The target was a bacterial acetyltransferase (GNAT) domain protein, possibly one domain of a longer chain. Its binding site combined the N-terminal stretch, a loop with a methionine in it, and neighbouring parts of helices and strands.

The target sequence: MLSSFTEILTNRFILRPLSVCDVSERYVTWLNDQVTSQYITAKLNLDELRQYVLKRNAQMDTLFLGIFEKETRLHIGNIKYEPVNSVLGYAIMGILIGEADYRGKGVATEVISASANWLCQFCNIKQIVLGLNRANIAAIRAYQKTGFVEELTTLIQTVSAENLTMVWHL

The starting design, a 74-residue minibinder: MKMKLTKKQKELFEERKEERKGMAIAQAFARYAEENYGIDGEDFWVLFFEIKDKNPGISPSEEFKKILKKAKEN

Computed backbone of the complex, before any changes:
Amino acid sequence: MLSSFTEILTNRFILRPLSVCDVSERYVTWLNDQVTSQYITAKLNLDELRQYVLKRNAQMDTLFLGIFEKETRLHIGNIKYEPVNSVLGYAIMGILIGEADYRGKGVATEVISASANWLCQFCNIKQIVLGLNRANIAAIRAYQKTGFVEELTTLIQTVSAENLTMVWHL
Amino acid sequence: MKMKLTKKQKELFEERKEERKGMAIAQAFARYAEENYGIDGEDFWVLFFEIKDKNPGISPSEEFKKILKKAKEN
Repeated sequence: MLSSFTEILTNRFILRPLSVCDVSERYVTWLNDQVTSQYITAKLNLDELRQYVLKRNAQMDTLFLGIFEKETRLHIGNIKYEPVNSVLGYAIMGILIGEADYRGKGVATEVISASANWLCQFCNIKQIVLGLNRANIAAIRAYQKTGFVEELTTLIQTVSAENLTMVWHL
Repeated sequence: MKMKLTKKQKELFEERKEERKGMAIAQAFARYAEENYGIDGEDFWVLFFEIKDKNPGISPSEEFKKILKKAKEN
């Protein structure tokens, strides 16, 4: 559910752009514990992560949002669409649920559904595309629950048999 | 709602034409601003680039808020 154009609201969360004030040591630990995460492939210190956030905020074909719990304002993860291609009608998605207590709680489905609807409504997006390691059964299940299916696509260039692509046709 | 644009502002709009074609999020904001606030498209893009040039790390959301404020001033 959208309550404002600049923020996306879900039942439990506020999805909004990050500022440098949102970049915490806790956020750093999410990425350093998951070096091969879908957002960052290398360890970053606090200052490097602030620069990462600033760069993504400046990219005008990227929707990069922090996931904030409504009641506590706790930053629990991020969702990124990079790029958002309105001409071809697709966006490539990555999501990180950094706080372990929020995993397995339907957070991904809730967050992806709300942000994809925003992209469909305002950016003419017809499909959401992602790539992930096929061993990540929990993520595959969450994406399937959201509406993704395994589907080969030319929009993501992968050469590894260990990876698969999933597409959600909106 | 239409601003009185200077000659330099009109030139900015034309000079950055190709650049704005790749800006899917900003294009969504431009359409929303026109449909919901009556902000002219040329005005939106002039304000957009002026604000962005002065604030290179600004997010599209923060930039949109600034555009709405500046458009109301005219």

All structures and effects on binding here were computed, not measured, and reflect how a prediction model judged each interface.

At the start, binder A24 and I25 in helix 2 made backbone hydrogen bonds with target M60, while binder F48 and K52 in helix 3 leaned against it. Binder F29, Y32 and F64 gathered around target F5, and binder A28 rested on target F122. Each trial was compared with the best design so far, the baseline.

## Trial 1: positions 60 and 61

P to Y at position 60 and S to F at position 61, both in binder helix 4, were together predicted to be neutral. The proline had only grazed the target, whereas the tyrosine hydrogen-bonded to the backbone of target Q59 and M60. Binder F61 kept the serine's contact with target T6 and added target P17 and L65. However, target M60 lost its backbone bond to binder I25 and its contact with binder F48, which may have cancelled the gains. The baseline stayed.

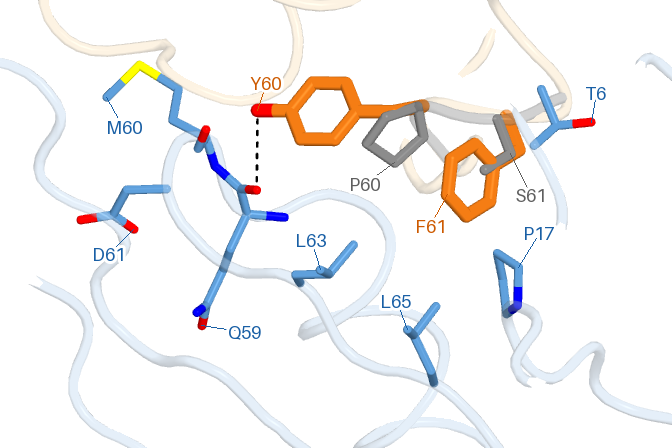
P to Y at 60 and S to F at 61 near target T6, P17, Q59 and M60, with old side chains gray, new ones orange and target residues blue. Each close-up shows one of several predicted models, with close polar atoms joined by dashes; the text goes by what most predictions agree on, which may be fewer bonds.

## Trial 2: positions 25 and 61

With I to F at position 25 and S to F at position 61, predicted affinity decreased sharply. Binder I25 had fitted against target M60, D61 and V84, but this variant could not be placed reliably on the target. The ring may have been too bulky at 25, although neither mutation was tested alone. Both were dropped.

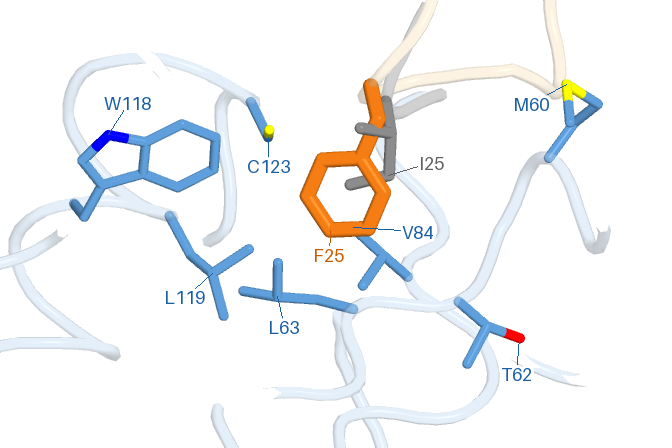
I to F at 25, among target M60, T62, L63, V84 and W118.

## Trial 3: position 29

F to M at position 29, in helix 2, was predicted to be beneficial. Both side chains lay against target F5, so flexible methionine perhaps fitted there more easily than a rigid ring. Elsewhere, binder Y37 reached target M1, and binder S61 went from touching target T6 to hydrogen-bonding with it. This became the baseline.

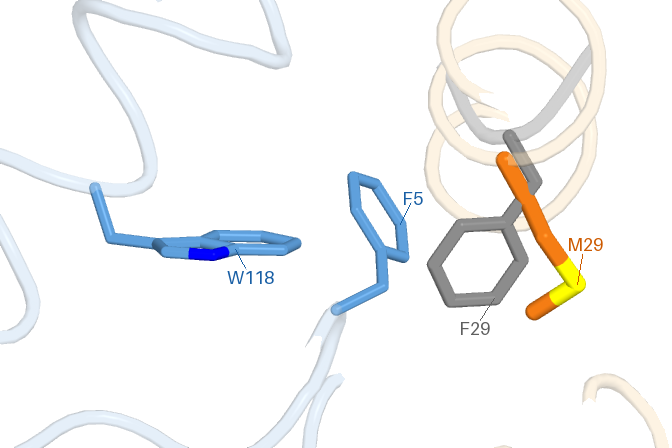
F to M at 29, beside target F5 and W118.

## Trial 4: position 60

P to K at position 60 was expected to hurt badly. In the baseline, the proline sat against target P17 and N57. With lysine, the binder docked differently and the new side chain found no lasting partner. Losing proline's rigidity near the start of helix 4 may have unsettled this particular sequence, and the variant was set aside.

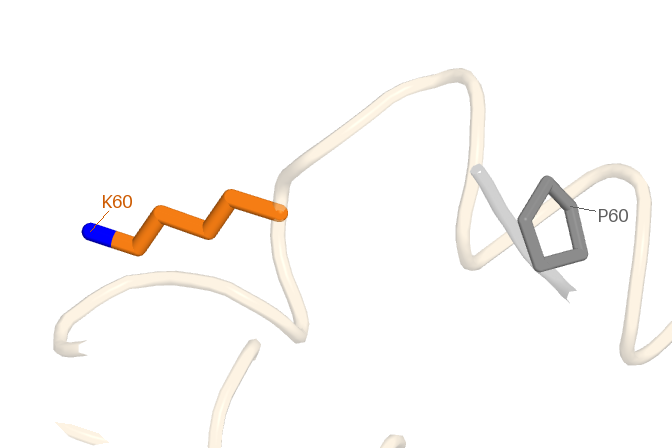
P to K at 60, with the old binder laid onto the new pose and no target residue close enough to draw.

## Trial 5: positions 48 and 59

F to V at position 48 and S to L at position 59 were predicted to be strongly deleterious as a pair. The short valine lost the ring's contact with target M60. In the loop before helix 4, leucine reached target S19, where serine had only brushed the surface, and the bond from binder S61 to target T6 disappeared. Either mutation could have been responsible, and neither was kept.

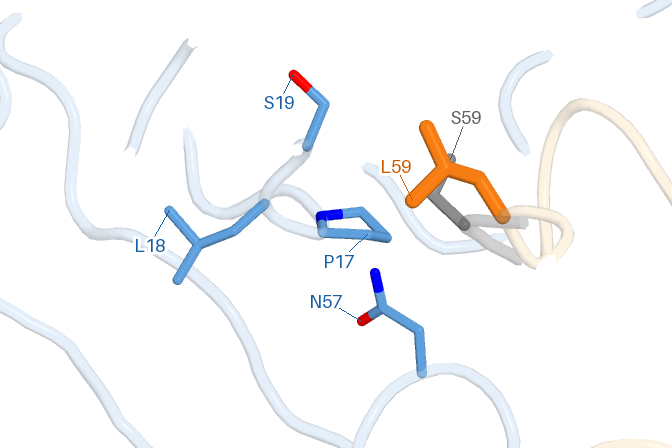
S to L at 59, near target P17, L18, S19 and N57.

## Trial 6: positions 26 and 60

A to G at position 26 came with P to K at position 60, and predicted affinity increased. Where proline had simply rested on the surface, lysine hydrogen-bonded to the backbone of target R56, N57, Q59 and T62 and lay along N57 and M60. A target helix ends there, and such exposed carbonyls suit lysine's positive tip. Binder K60 also formed a backbone-to-backbone bond with target N57.

Binder position 26, in helix 2, hardly met target M60 before or after. Yet glycine was the only difference from trial 4, so it presumably allowed a fit in which lysine could engage. Both mutations entered the baseline.

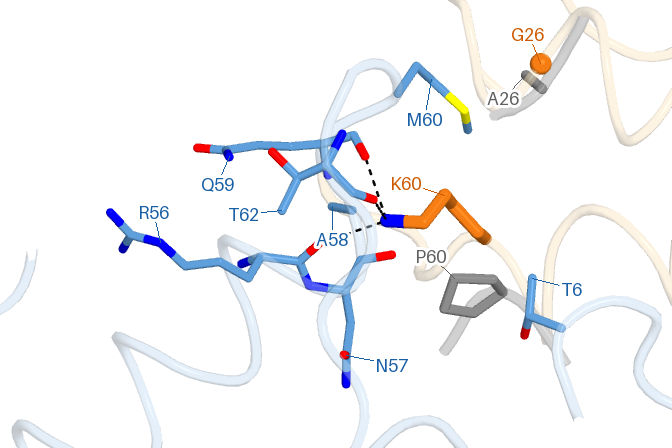
P to K at 60 and A to G at 26, with target R56, N57, Q59, M60 and T62.

## Trial 7: positions 60 and 65

Predicted affinity decreased steeply with K to G at position 60 and K to L at position 65. Glycine gave up the hydrogen bonds of binder K60 and only skimmed target N57 and M60. Position 65, further along helix 4, had no consistent contact in either model. The loss at 60 was therefore the likelier cause, and the baseline stood.

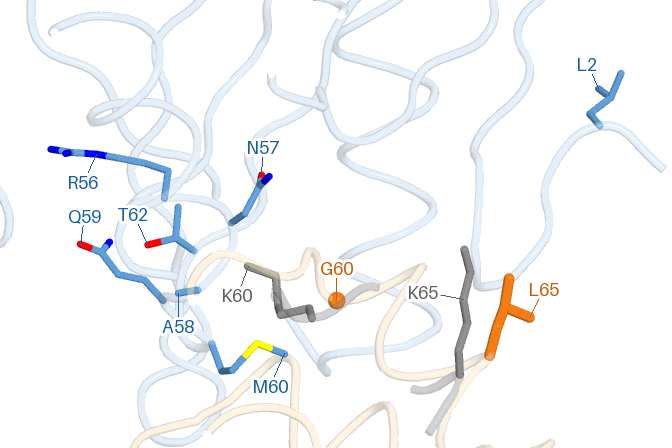
K to G at 60 and K to L at 65, with target L2, R56, N57, Q59 and M60.

## Trial 8: positions 48 and 63

F to L at position 48 with E to L at position 63 was expected to help. Binder L48 largely withdrew from target M60, while binder L63 in helix 4 settled against it, as the glutamate had scarcely done. Replacing a charge with a hydrophobic side chain beside methionine plausibly paid off, though the mutations were not separated. Binder Q27 also gained a hydrogen bond to target S86, and binder F64 reached target S3. The pair was carried forward.

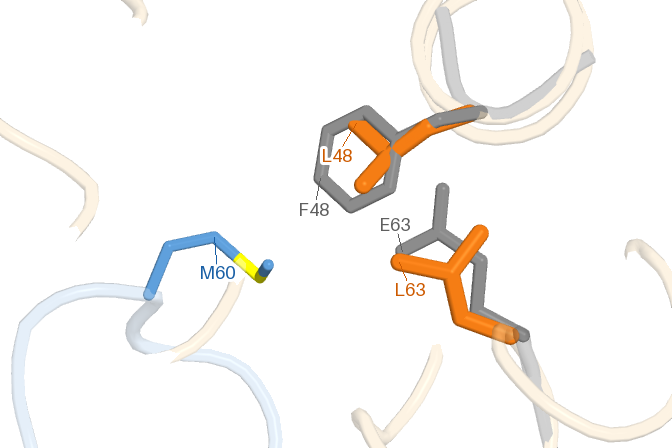
F to L at 48 and E to L at 63, around target M60.

## Trial 9: position 58

I to T at position 58 left predicted affinity essentially unchanged. In this binder loop, isoleucine had grazed target N57 and A58, and threonine grazed only A58. Apparently little was at stake there, and the baseline kept isoleucine.

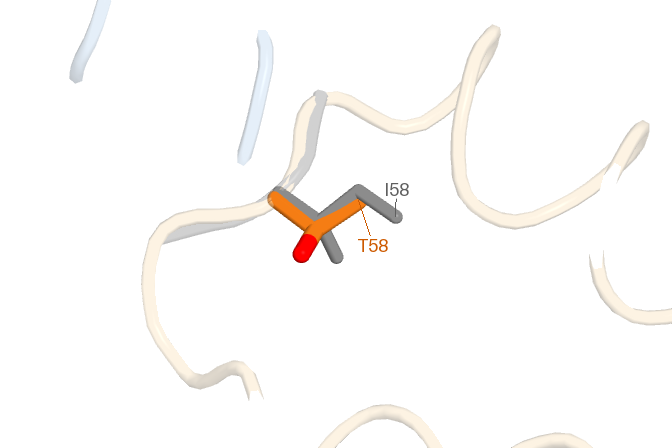
I to T at 58, with no target residue near enough to show.

## Trial 10: position 60

K to N at position 60 was predicted to be neutral. Asparagine retained hydrogen bonds to the backbone of target N57 and Q59 but not R56 or T62. This suggested that donating hydrogen bonds to that backbone mattered more than carrying a charge. Lysine remained in the baseline.

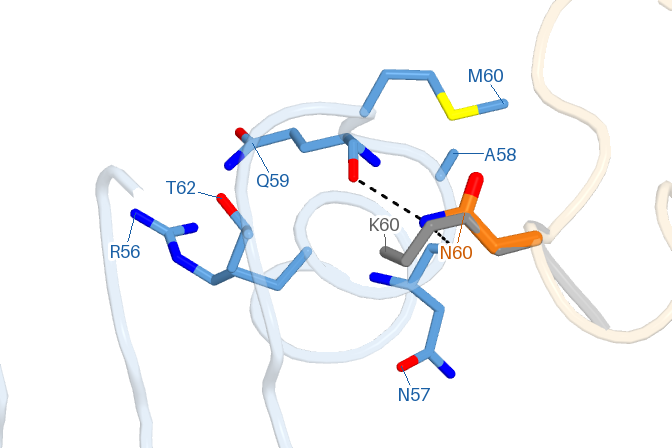
K to N at 60, beside target R56, N57, A58, Q59, M60 and T62.

## Trial 11: positions 25 and 59

Together, I to H at position 25 and S to N at position 59 were predicted to be deleterious. Histidine preserved the backbone bond and contact with target M60 but lost target D61, T62 and V84. Asparagine at 59 touched target N57 just as serine had. A polar ring fitting poorly at 25 seemed the better explanation, and the pair was dropped.

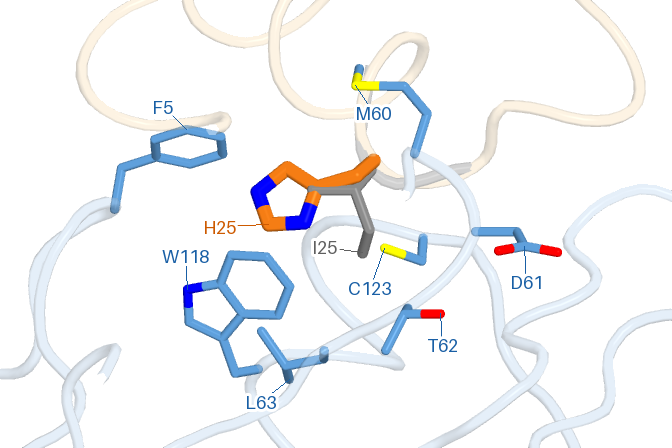
I to H at 25, among target F5, M60, D61, T62 and W118.

## Trial 12: position 31

R to V at position 31, in helix 2, was expected neither to help nor to hurt. Valine stayed against target F122 but could not make arginine's hydrogen bond to the backbone of target Q121. That bond may have been dispensable, or offset by a new contact between binder K21 and target V87. Arginine was retained.

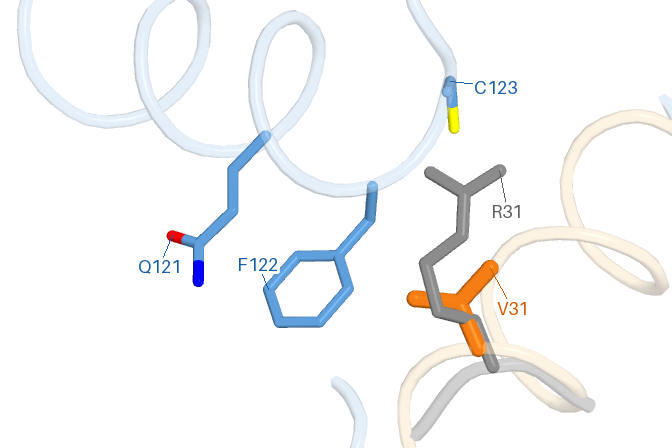
R to V at 31, next to target Q121, F122 and C123.

## Trial 13: positions 64 and 65

Predicted affinity held about steady with F to I at position 64 and K to L at position 65. Isoleucine kept the contact with target F5 and lost S3. Leucine lost the contacts that binder K65 made with target M1 and L2 in this baseline. The very tip of the target chain thus seemed to contribute little. Neither mutation was adopted.

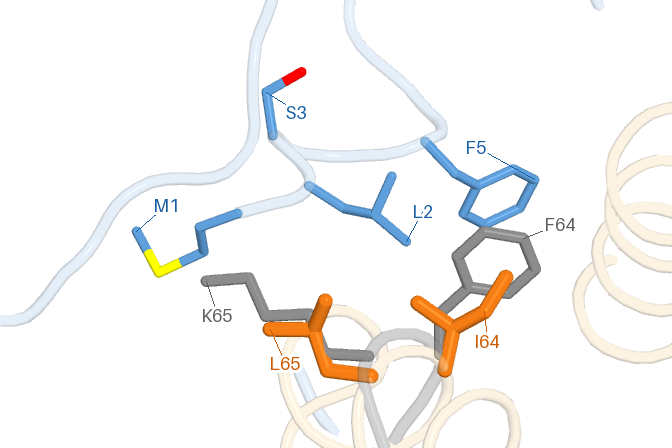
F to I at 64 and K to L at 65, near target M1, L2, S3 and F5.

## Trial 14: position 27

For Q to T at position 27, in helix 2, the prediction was neutral. The shorter threonine lost the hydrogen bond to target S86 and only brushed target F122. Water competes for such bonds, which could explain the indifference. The baseline kept glutamine.

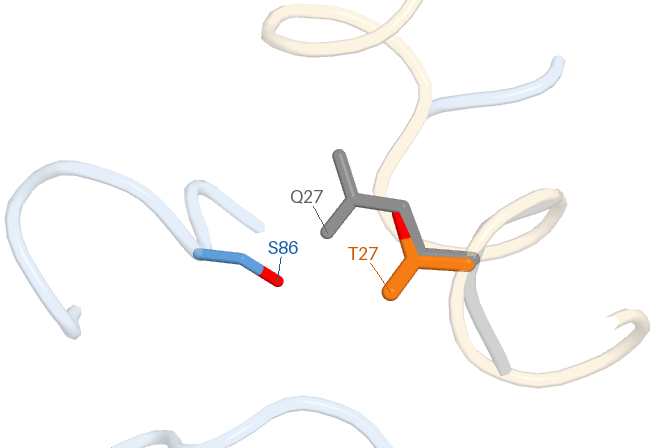
Q to T at 27, with target S86.

## Trial 15: position 65

K to R at position 65 made no appreciable difference to predicted affinity. Arginine preserved the charge but not lysine's contacts with target M1 and L2, again suggesting that these were minor. It was not carried forward.

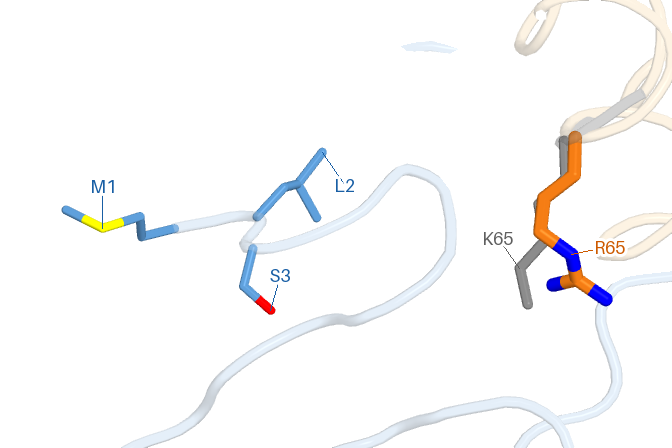
K to R at 65, near target M1, L2 and S3.

## The resulting design

The best design was that of trial 8, with predicted binding far better than the start's. It carried A to G at 26, F to M at 29, F to L at 48, P to K at 60 and E to L at 63, and its interface was modelled with confidence.

Its sequence: MKMKLTKKQKELFEERKEERKGMAIGQAMARYAEENYGIDGEDFWVLLFEIKDKNPGISKSELFKKILKKAKEN

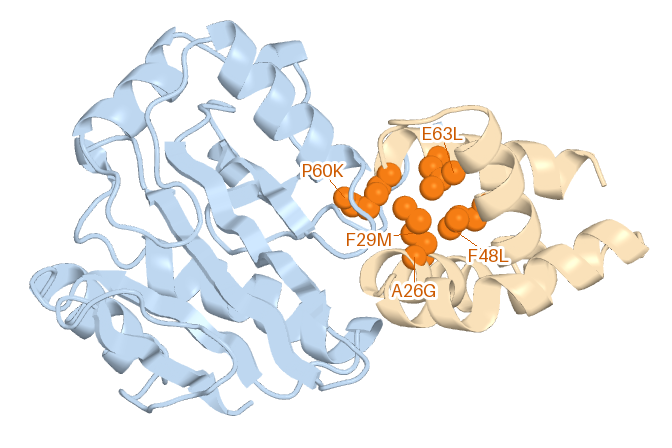
The final complex, with the target pale blue, the binder pale orange and side chains that differ from the start as orange spheres.

So what did this target want? The predictions favored a binder that surrounded target M60, with backbone hydrogen bonds from binder positions 24 and 25, isoleucine at 25, and leucine at 63 paired with leucine at 48. At binder position 60 they favored a donor to the target backbone, lysine or asparagine, alongside glycine at 26. Around target F5 they favored hydrophobic contact, with binder M29, Y32, and phenylalanine or isoleucine at 64. Binder positions 27, 31, 58 and 65 tolerated the substitutions tried.

The predictions disfavored lysine at 60 without glycine at 26. They also went against variants with a ring at 25, glycine at 60, or valine at 48 with leucine at 59, though those warnings all came from paired mutations.